The target is the flagellar secretion chaperone FliS from Gammaproteobacteria.

Target sequence: MESMKAAVNAYQNVQIDAAVLGASPHELIAKLLAKSIESIAEAKGYMIKGDIPNKSAHLQIAMSIISDGLRGSLDMEAGGEIAENLDSLYEYMLQRLMSSHAGNDPALLDEVAALLRQIKSGWDGIKP

Starting nanobody, numbered sequentially: EVQLVESGGGLVQAGGSLRLSCVASGIVFDNLHHAWYRQPPGNERDWVATISRSMALPADSVKGRFTVSRDNAKNTLYLQMNSLEPEDTATYYCWDMDTIIWGQGTLVTVSS

Structure prediction before any mutation:
């Protein structure tokens, strides 16, 4: 629970447009986590079908969410060691997604999706 | 109409350095993810590095030796390769992830 409280603090400075989007900062991160998991699942389906353009498009969505949305929203100053650990975990995920893409390896997609589900489960358990 | 042109390859001694460039036309390098790949002789293409707005991420095999960067005003990606080793010998490609377009590649040969 302490690591999840620090994760919430790391995301509290999520950019302002939550009110424009009709979402709280907590809800915005929840949506980003859900969309990244969905995009990875779609990319996996296209990978299995051999549909390279759609595989690439959905991996691009997932990678942009992880790098720009989730990782980019961490408050490294307020979040301390736990924000640094999440940052490193997101970097690991990006490396695994690129390796999956290059090697056409769906197991690496499953690995990243499982990690994102763990983060989302912890995030959803914190008050909105 | 979309074109990626790599340059900067050549023959270099082990321990040496090269800087590769990739100039795009028909697309704009932007805040999305863009990548370098390489294909060693007789082998499949292998990921080298990715860059986006928020990160520059080299593959583990080249981490600490290769640096990816971008100049959006010139619509150009760069790959700085230091401490080159014979296993870095390959044709190097830049790649646009959205259009799935590859360039023609630039050959890097590292002699021992």
């Amino acid at each position: 629970m302490e690591s999840m409280k620090a994760a919430v603090n790391a995301y509290q400075n999520v950019q302002i447009d939550a009110a424009v989007l009709g979402a709280s900062p907590h809800e915005l991160i929840a949506k980003l986590l859900a969309k990244s998991i969905e995009s990875i699942a779609e990319a996996k389906g296209y990978m299995i079908k051999g549909d390279i353009p759609n595989k690439s498009a959905h991996l691009q969505i997932a990678m942009s969410i992880i790098s720009d949305g989730l990782r980019g929203s961490l408050d490294m100053e307020a979040g301390g060691e736990i924000a640094e650990n999440l940052d490193s975990l997101y970097e690991y995920m990006l490396q695994r997604l690129m390796s999956s893409h290059a090697g056409n390896d769906p197991a690496l997609l499953d690995e990243v999706a499982a990690l994102l589900r763990q983060i989302k489960s912890g995030w959803d358990g914190i008050k909105p | 109409e979309v074109q990626l042109v790599e340059s900067g390859g050549g023959l270099v001694q082990a321990g040496g350095s090269l800087r590769l460039s990739c100039v795009a036309s028909g697309i704009v390098f932007d805040n999305l993810h863009h990548a370098w790949y390489r294909q060693p002789p007789g082998n499949e293409r292998d990921w080298v590095a990715t860059i986006s707005r928020s990160m520059a991420l080299p593959a583990d095999s080249v981490k600490g030796r290769f640096t990816v960067s971008r100049d959006n005003a010139k619509n150009t990606l760069y790959l700085q390769m230091n401490s080159l080793e014979p296993e870095d010998t390959a044709t190097y490609y830049c790649w646009d992830m959205d259009t799935i377009i590859w360039g023609q590649g630039t050959l890097v040969t590292v002699s021992s």

All structures and outcomes here are computed, and none has been confirmed by experiment.

Problem: Might H33->Y + D98->E make the nanobody a weaker predicted binder?

Solution: Not weaker, just about equivalent in the prediction, so the starting sequence remains the working design. In CDR1, tyrosine trades histidine's hydrogen bonds to target Q60 and S67 for bonds to target S64, while still resting against Q60 and M63. In CDR3, either acidic side chain only grazes the target.

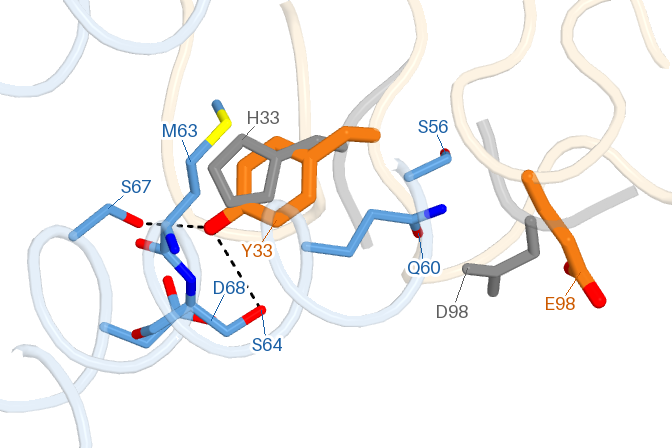
H33->Y + D98->E near target Q60, M63, S64 and S67, with old side chains gray, new ones orange and target residues blue. The close-ups each come from a single predicted structure, whose polar contacts are dashed; some don't hold up in repeat predictions, and the text doesn't count them.

Problem: How is predicted binding affected by M97->F + I100->Y?

Solution: Positively, and both CDR3 changes enter the working design. F97 keeps methionine's contacts with target L59, Q60 and M63, reaches M98 and H101, and hydrogen-bonds to H101 through its own backbone. Y100 lies against target I52, H101 and A102 and bonds to the backbone of the latter two, whereas isoleucine touched target P53. The rings probably fill this largely nonpolar helical surface better, though neither change can be credited alone.

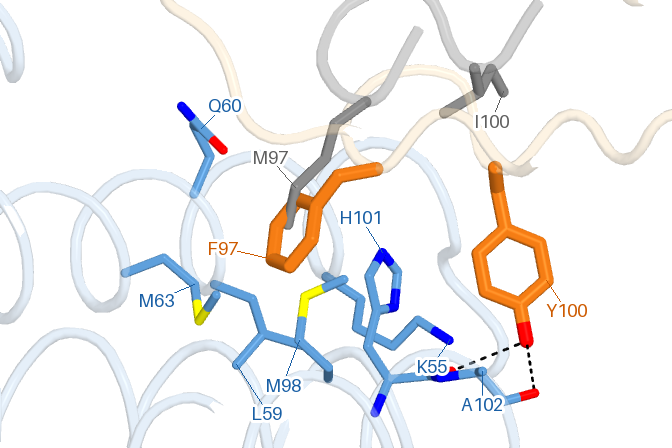
M97->F + I100->Y beside target L59, M63, M98, H101 and A102.

Problem: Could you tell me whether A56->T improves predicted affinity?

Solution: No, computed affinity is about steady, and the working design keeps alanine. Neither residue at this CDR2 position makes a lasting target contact. Elsewhere, binder M55 loses its packing against target L94, and binder D98 against target Q60, at little apparent cost.

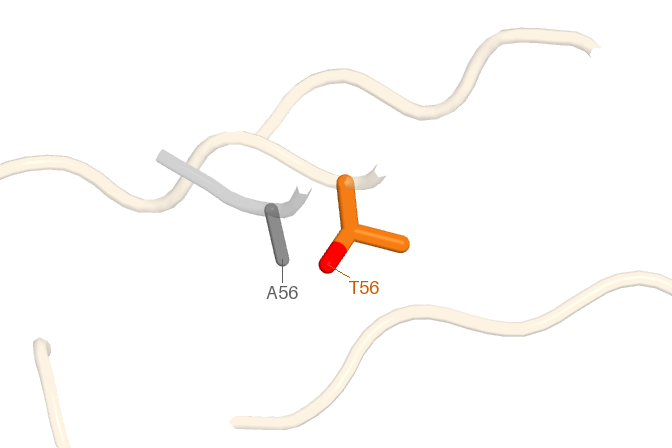
A56->T, with no target residue close enough to draw.

Problem: Would H34->L tighten or loosen the modelled grip on the target?

Solution: Loosen it, the prediction says, so H34 stays. This CDR1 histidine has no steady target contact, yet the leucine design cannot be placed with confidence. Direct contacts do not explain the loss.

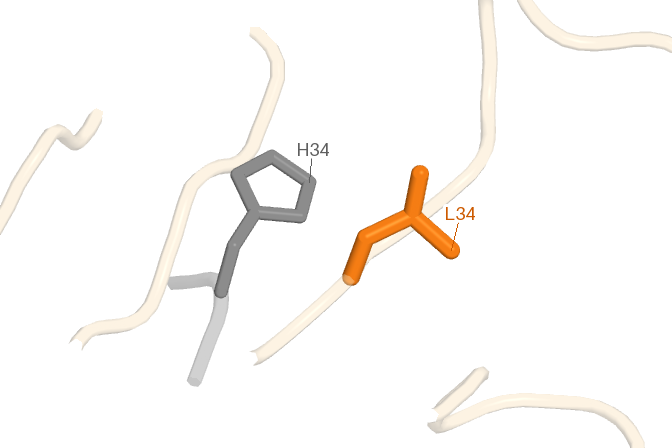
H34->L, with no target residue in drawing range.

Problem: I wonder, does Y100->N make this a weaker predicted binder?

Solution: Yes, a far weaker one in the model, and Y100 is kept. Asparagine can form hydrogen bonds, but probably lacks the reach and broad face that tyrosine brings to target I52, H101 and A102. No reliable binding arrangement emerges to check this against.

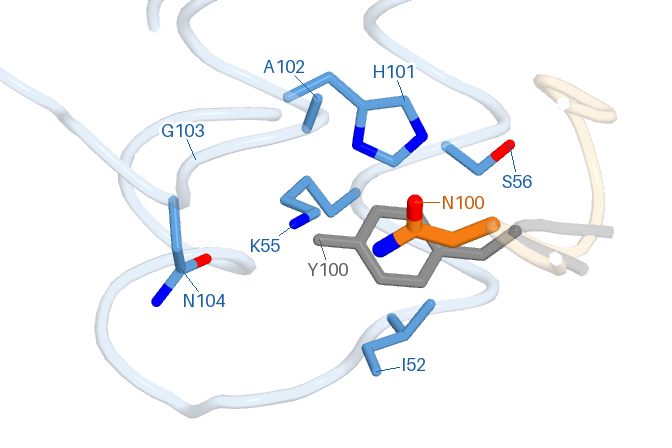
Y100->N near target I52, H101 and A102.

Problem: How is modelled binding affected by F97->H?

Solution: Very negatively, so F97 remains. Phenylalanine sits among target L59, M63 and M98, while the histidine design has no dependable placement. A smaller, more polar ring is probably a poor match for these greasy side chains.

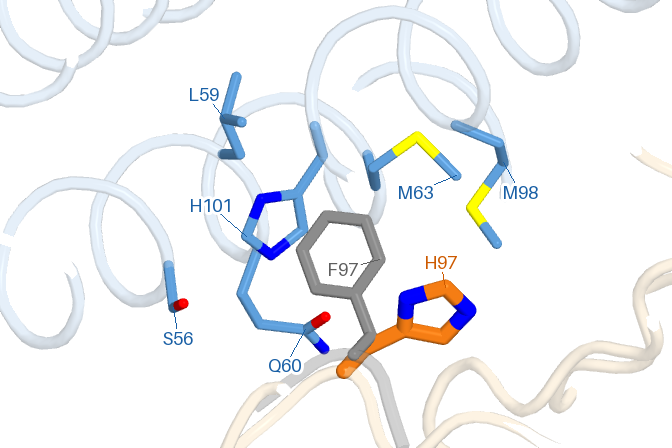
F97->H, laid onto the earlier design's pose, among target L59, M63, M98 and H101.

Problem: Could you say whether S54->G improves predicted affinity?

Solution: Yes, computed affinity improves greatly, and G54 joins the working design. Serine's hydrogen bond to target D68 disappears, and glycine makes no steady contact of its own. Its neighbors adjust: binder R53 bonds to target S64, binder L57 meets target Q95, and binder H33 leaves target S64 and S67 for M98. Glycine's backbone freedom may let CDR2 settle more comfortably.

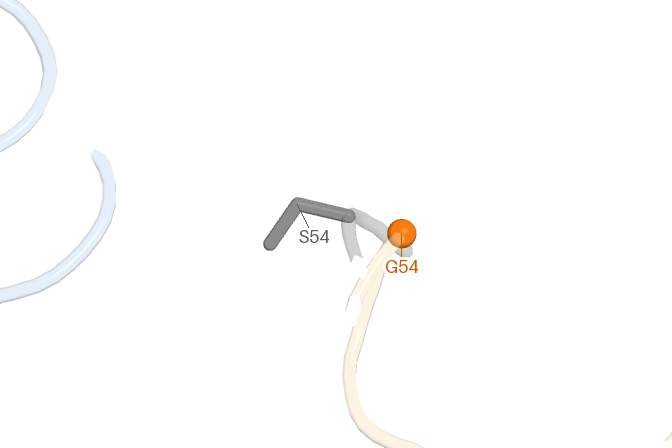
S54->G, with the old binder laid onto the new pose and no target residue near enough to draw.

Problem: Would H33->Y, now on its own, tighten or loosen the predicted grip?

Solution: Loosen it, by the computation, so H33 stays. Tyrosine keeps the contact with target M63 but loses histidine's hydrogen bond to Q60 and its packing against M98. Binder R53 also loses its bond to target S64. Unlike in the earlier paired design, tyrosine gains no bonds to S64, which may be why it costs something here.

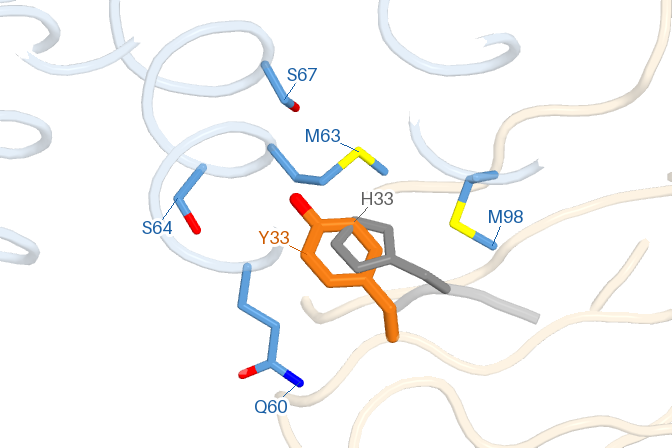
H33->Y beside target Q60, M63, S64 and M98.

Problem: Might M55->I make the nanobody a weaker predicted binder?

Solution: Yes, it is expected to be weaker, and M55 is retained. This CDR2 methionine lies against target E91 and L94, whereas isoleucine holds no lasting contact. The shorter, branched side chain probably cannot reach as far.

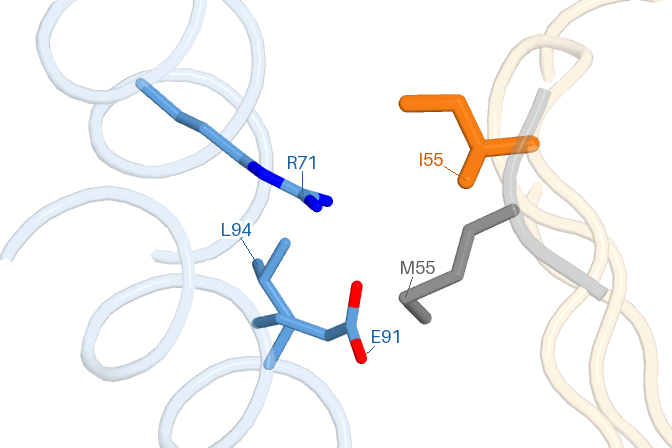
M55->I near target R71, E91 and L94.

Problem: How is computed binding affected by R53->Y?

Solution: Very negatively, and the change is dropped. In CDR2, arginine forms a salt bridge with target D68 and a hydrogen bond with target S64. Tyrosine makes no steady contact, and the binder shifts on the target. The bulky ring may fit poorly here while offering nothing to replace those bonds.

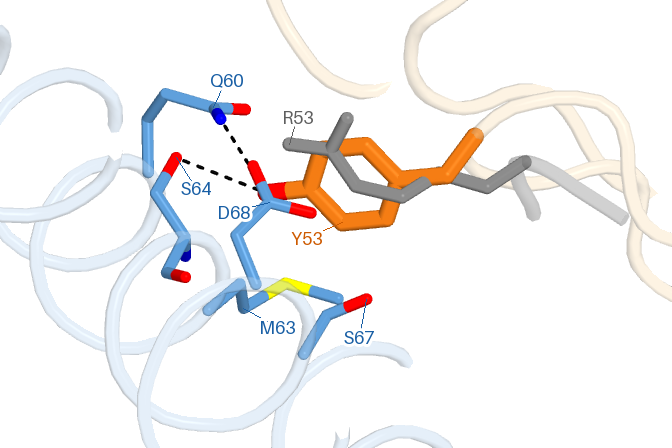
R53->Y near target S64, S67 and D68.

Problem: Would you tell me whether L57->A improves predicted affinity?

Solution: No, modelled affinity drops, so L57 stays. This CDR2 leucine rests against target E91 and Q95, while alanine merely brushes Q95. A methyl group seems too small to cover the carbon-rich stems of these polar residues.

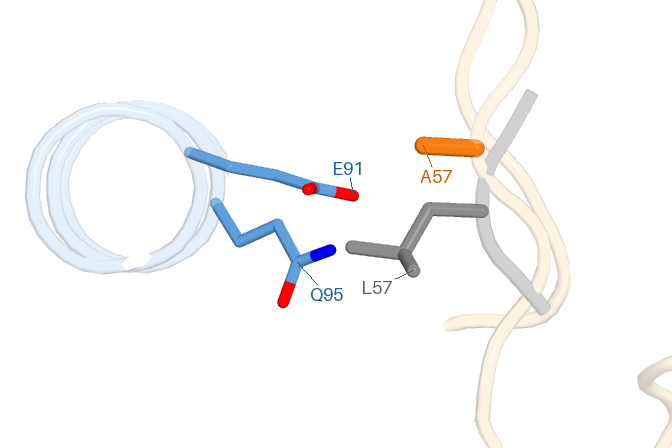
L57->A beside target E91 and Q95.

Problem: With G54 in the binder, would H34->L tighten or loosen the modelled grip?

Solution: Loosen it greatly, in the prediction, and H34 is kept. Histidine only grazes target M98, but leucine again leaves the binder's placement uncertain. H34 may support the nanobody's own loop structure, although the contacts cannot establish that.

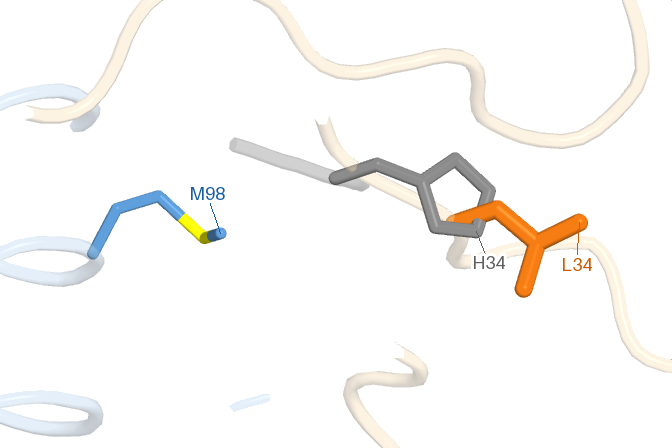
H34->L near target M98.

Problem: I wonder, does L57->F make this a weaker predicted binder?

Solution: Yes, weaker in the model, so the working design keeps leucine. Phenylalanine still meets target E91 but loses Q95. Since alanine also falls short, this site appears to favor leucine's size and shape.

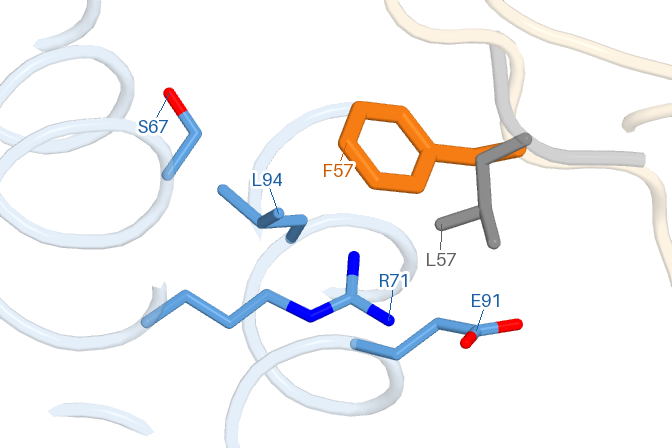
L57->F, with the old binder laid onto the new pose, near target R71, E91 and L94.

Problem: How is predicted binding affected by R53->I + F97->T?

Solution: Very negatively, and neither change is kept. Isoleucine cannot form arginine's salt bridge with target D68, and threonine lacks the ring that spans target L59, M63 and M98. No trustworthy arrangement is found, and the two effects cannot be separated.

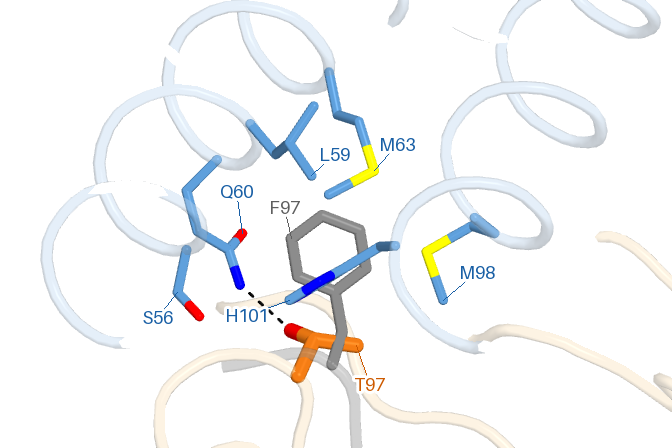
The F97->T change of this pair, among target L59, M63, M98 and H101.

Problem: Could you tell me whether H33->F improves computed affinity?

Solution: No, predicted affinity drops, and H33 stays. Phenylalanine lies against target Q60, M63 and S64, but cannot hydrogen-bond to Q60 and loses M98. Gains elsewhere, including a salt bridge from binder K63 to target E91, do not make up the difference. As with tyrosine alone, binder R53 loses its bond to target S64, suggesting that the compact, polar histidine fits this setting better.

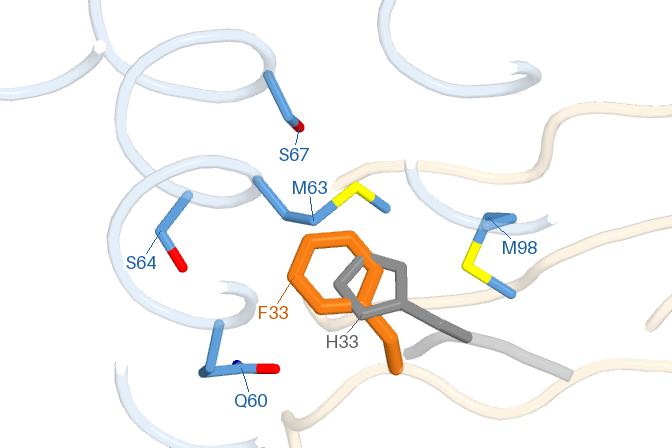
H33->F beside target Q60, M63, S64 and M98.

Problem: Would R53->P tighten or loosen the predicted grip?

Solution: Tighten it, according to the model, and P53 enters the working design. Proline gives up arginine's bonds to target D68 and S64 and only skims S67, so contacts do not explain the gain. It may hold CDR2 in a favorable turn with binder G54, a backbone constraint that tyrosine cannot supply.

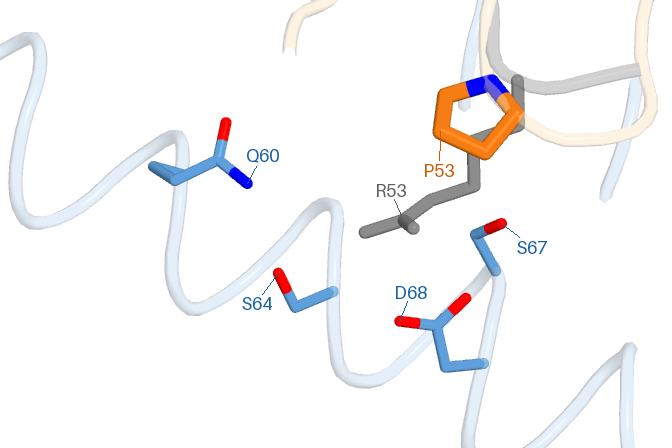
R53->P near target S64, S67 and D68.

Problem: Might V28->T make the nanobody a weaker predicted binder?

Solution: Not weaker, just about equivalent as computed, so V28 remains. Neither side chain at this CDR1 position touches the target steadily, which probably explains why swapping a methyl for a hydroxyl matters little.

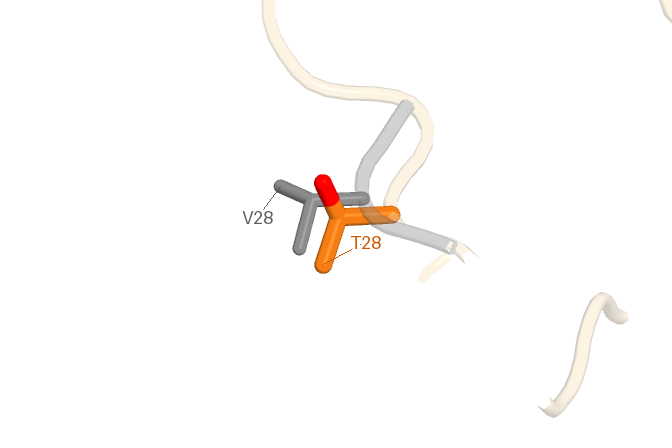
V28->T, with no target residue close enough to show.

The best design overall carries R53->P + S54->G + M97->F + I100->Y. It is predicted to bind far better than the starting nanobody, with moderate confidence in the modelled interface.

Final sequence: EVQLVESGGGLVQAGGSLRLSCVASGIVFDNLHHAWYRQPPGNERDWVATISPGMALPADSVKGRFTVSRDNAKNTLYLQMNSLEPEDTATYYCWDFDTYIWGQGTLVTVSS

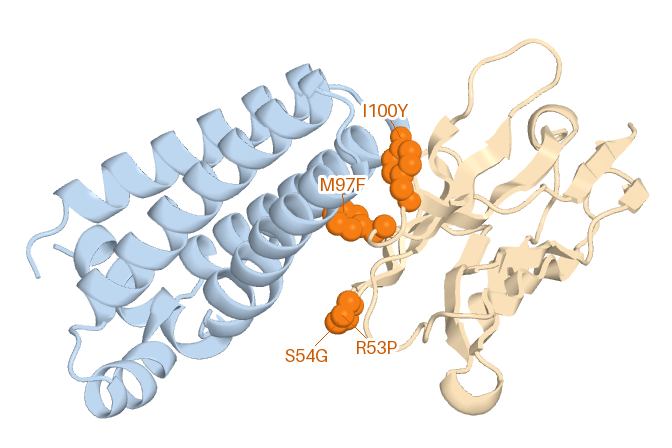
The final complex, with the target pale blue, the binder pale orange and side chains that differ from the start as orange spheres.

Against FliS, the predictions favor large aromatic side chains in CDR3: binder F97 on the nonpolar patch of target L59, M63 and M98, and binder Y100 against target I52, with hydrogen bonds to the backbone of H101 and A102. Binder Y37, W95 and W102 add packing around target A102. The predictions also favor a compact histidine at binder position 33 to bond with target Q60, and a flexible M55 and medium-sized L57 along the helix bearing target E91, L94 and Q95. At binder positions 53 and 54, proline and glycine are preferred to residues that bond with target D68, probably for the loop shape they allow.

The predictions argue against smaller polar residues at binder positions 97 and 100, larger rings at 33 once G54 is present, tyrosine at 53, isoleucine at 55, and alanine or phenylalanine at 57. They also disfavor leucine in place of binder H34, even though that histidine hardly meets the target.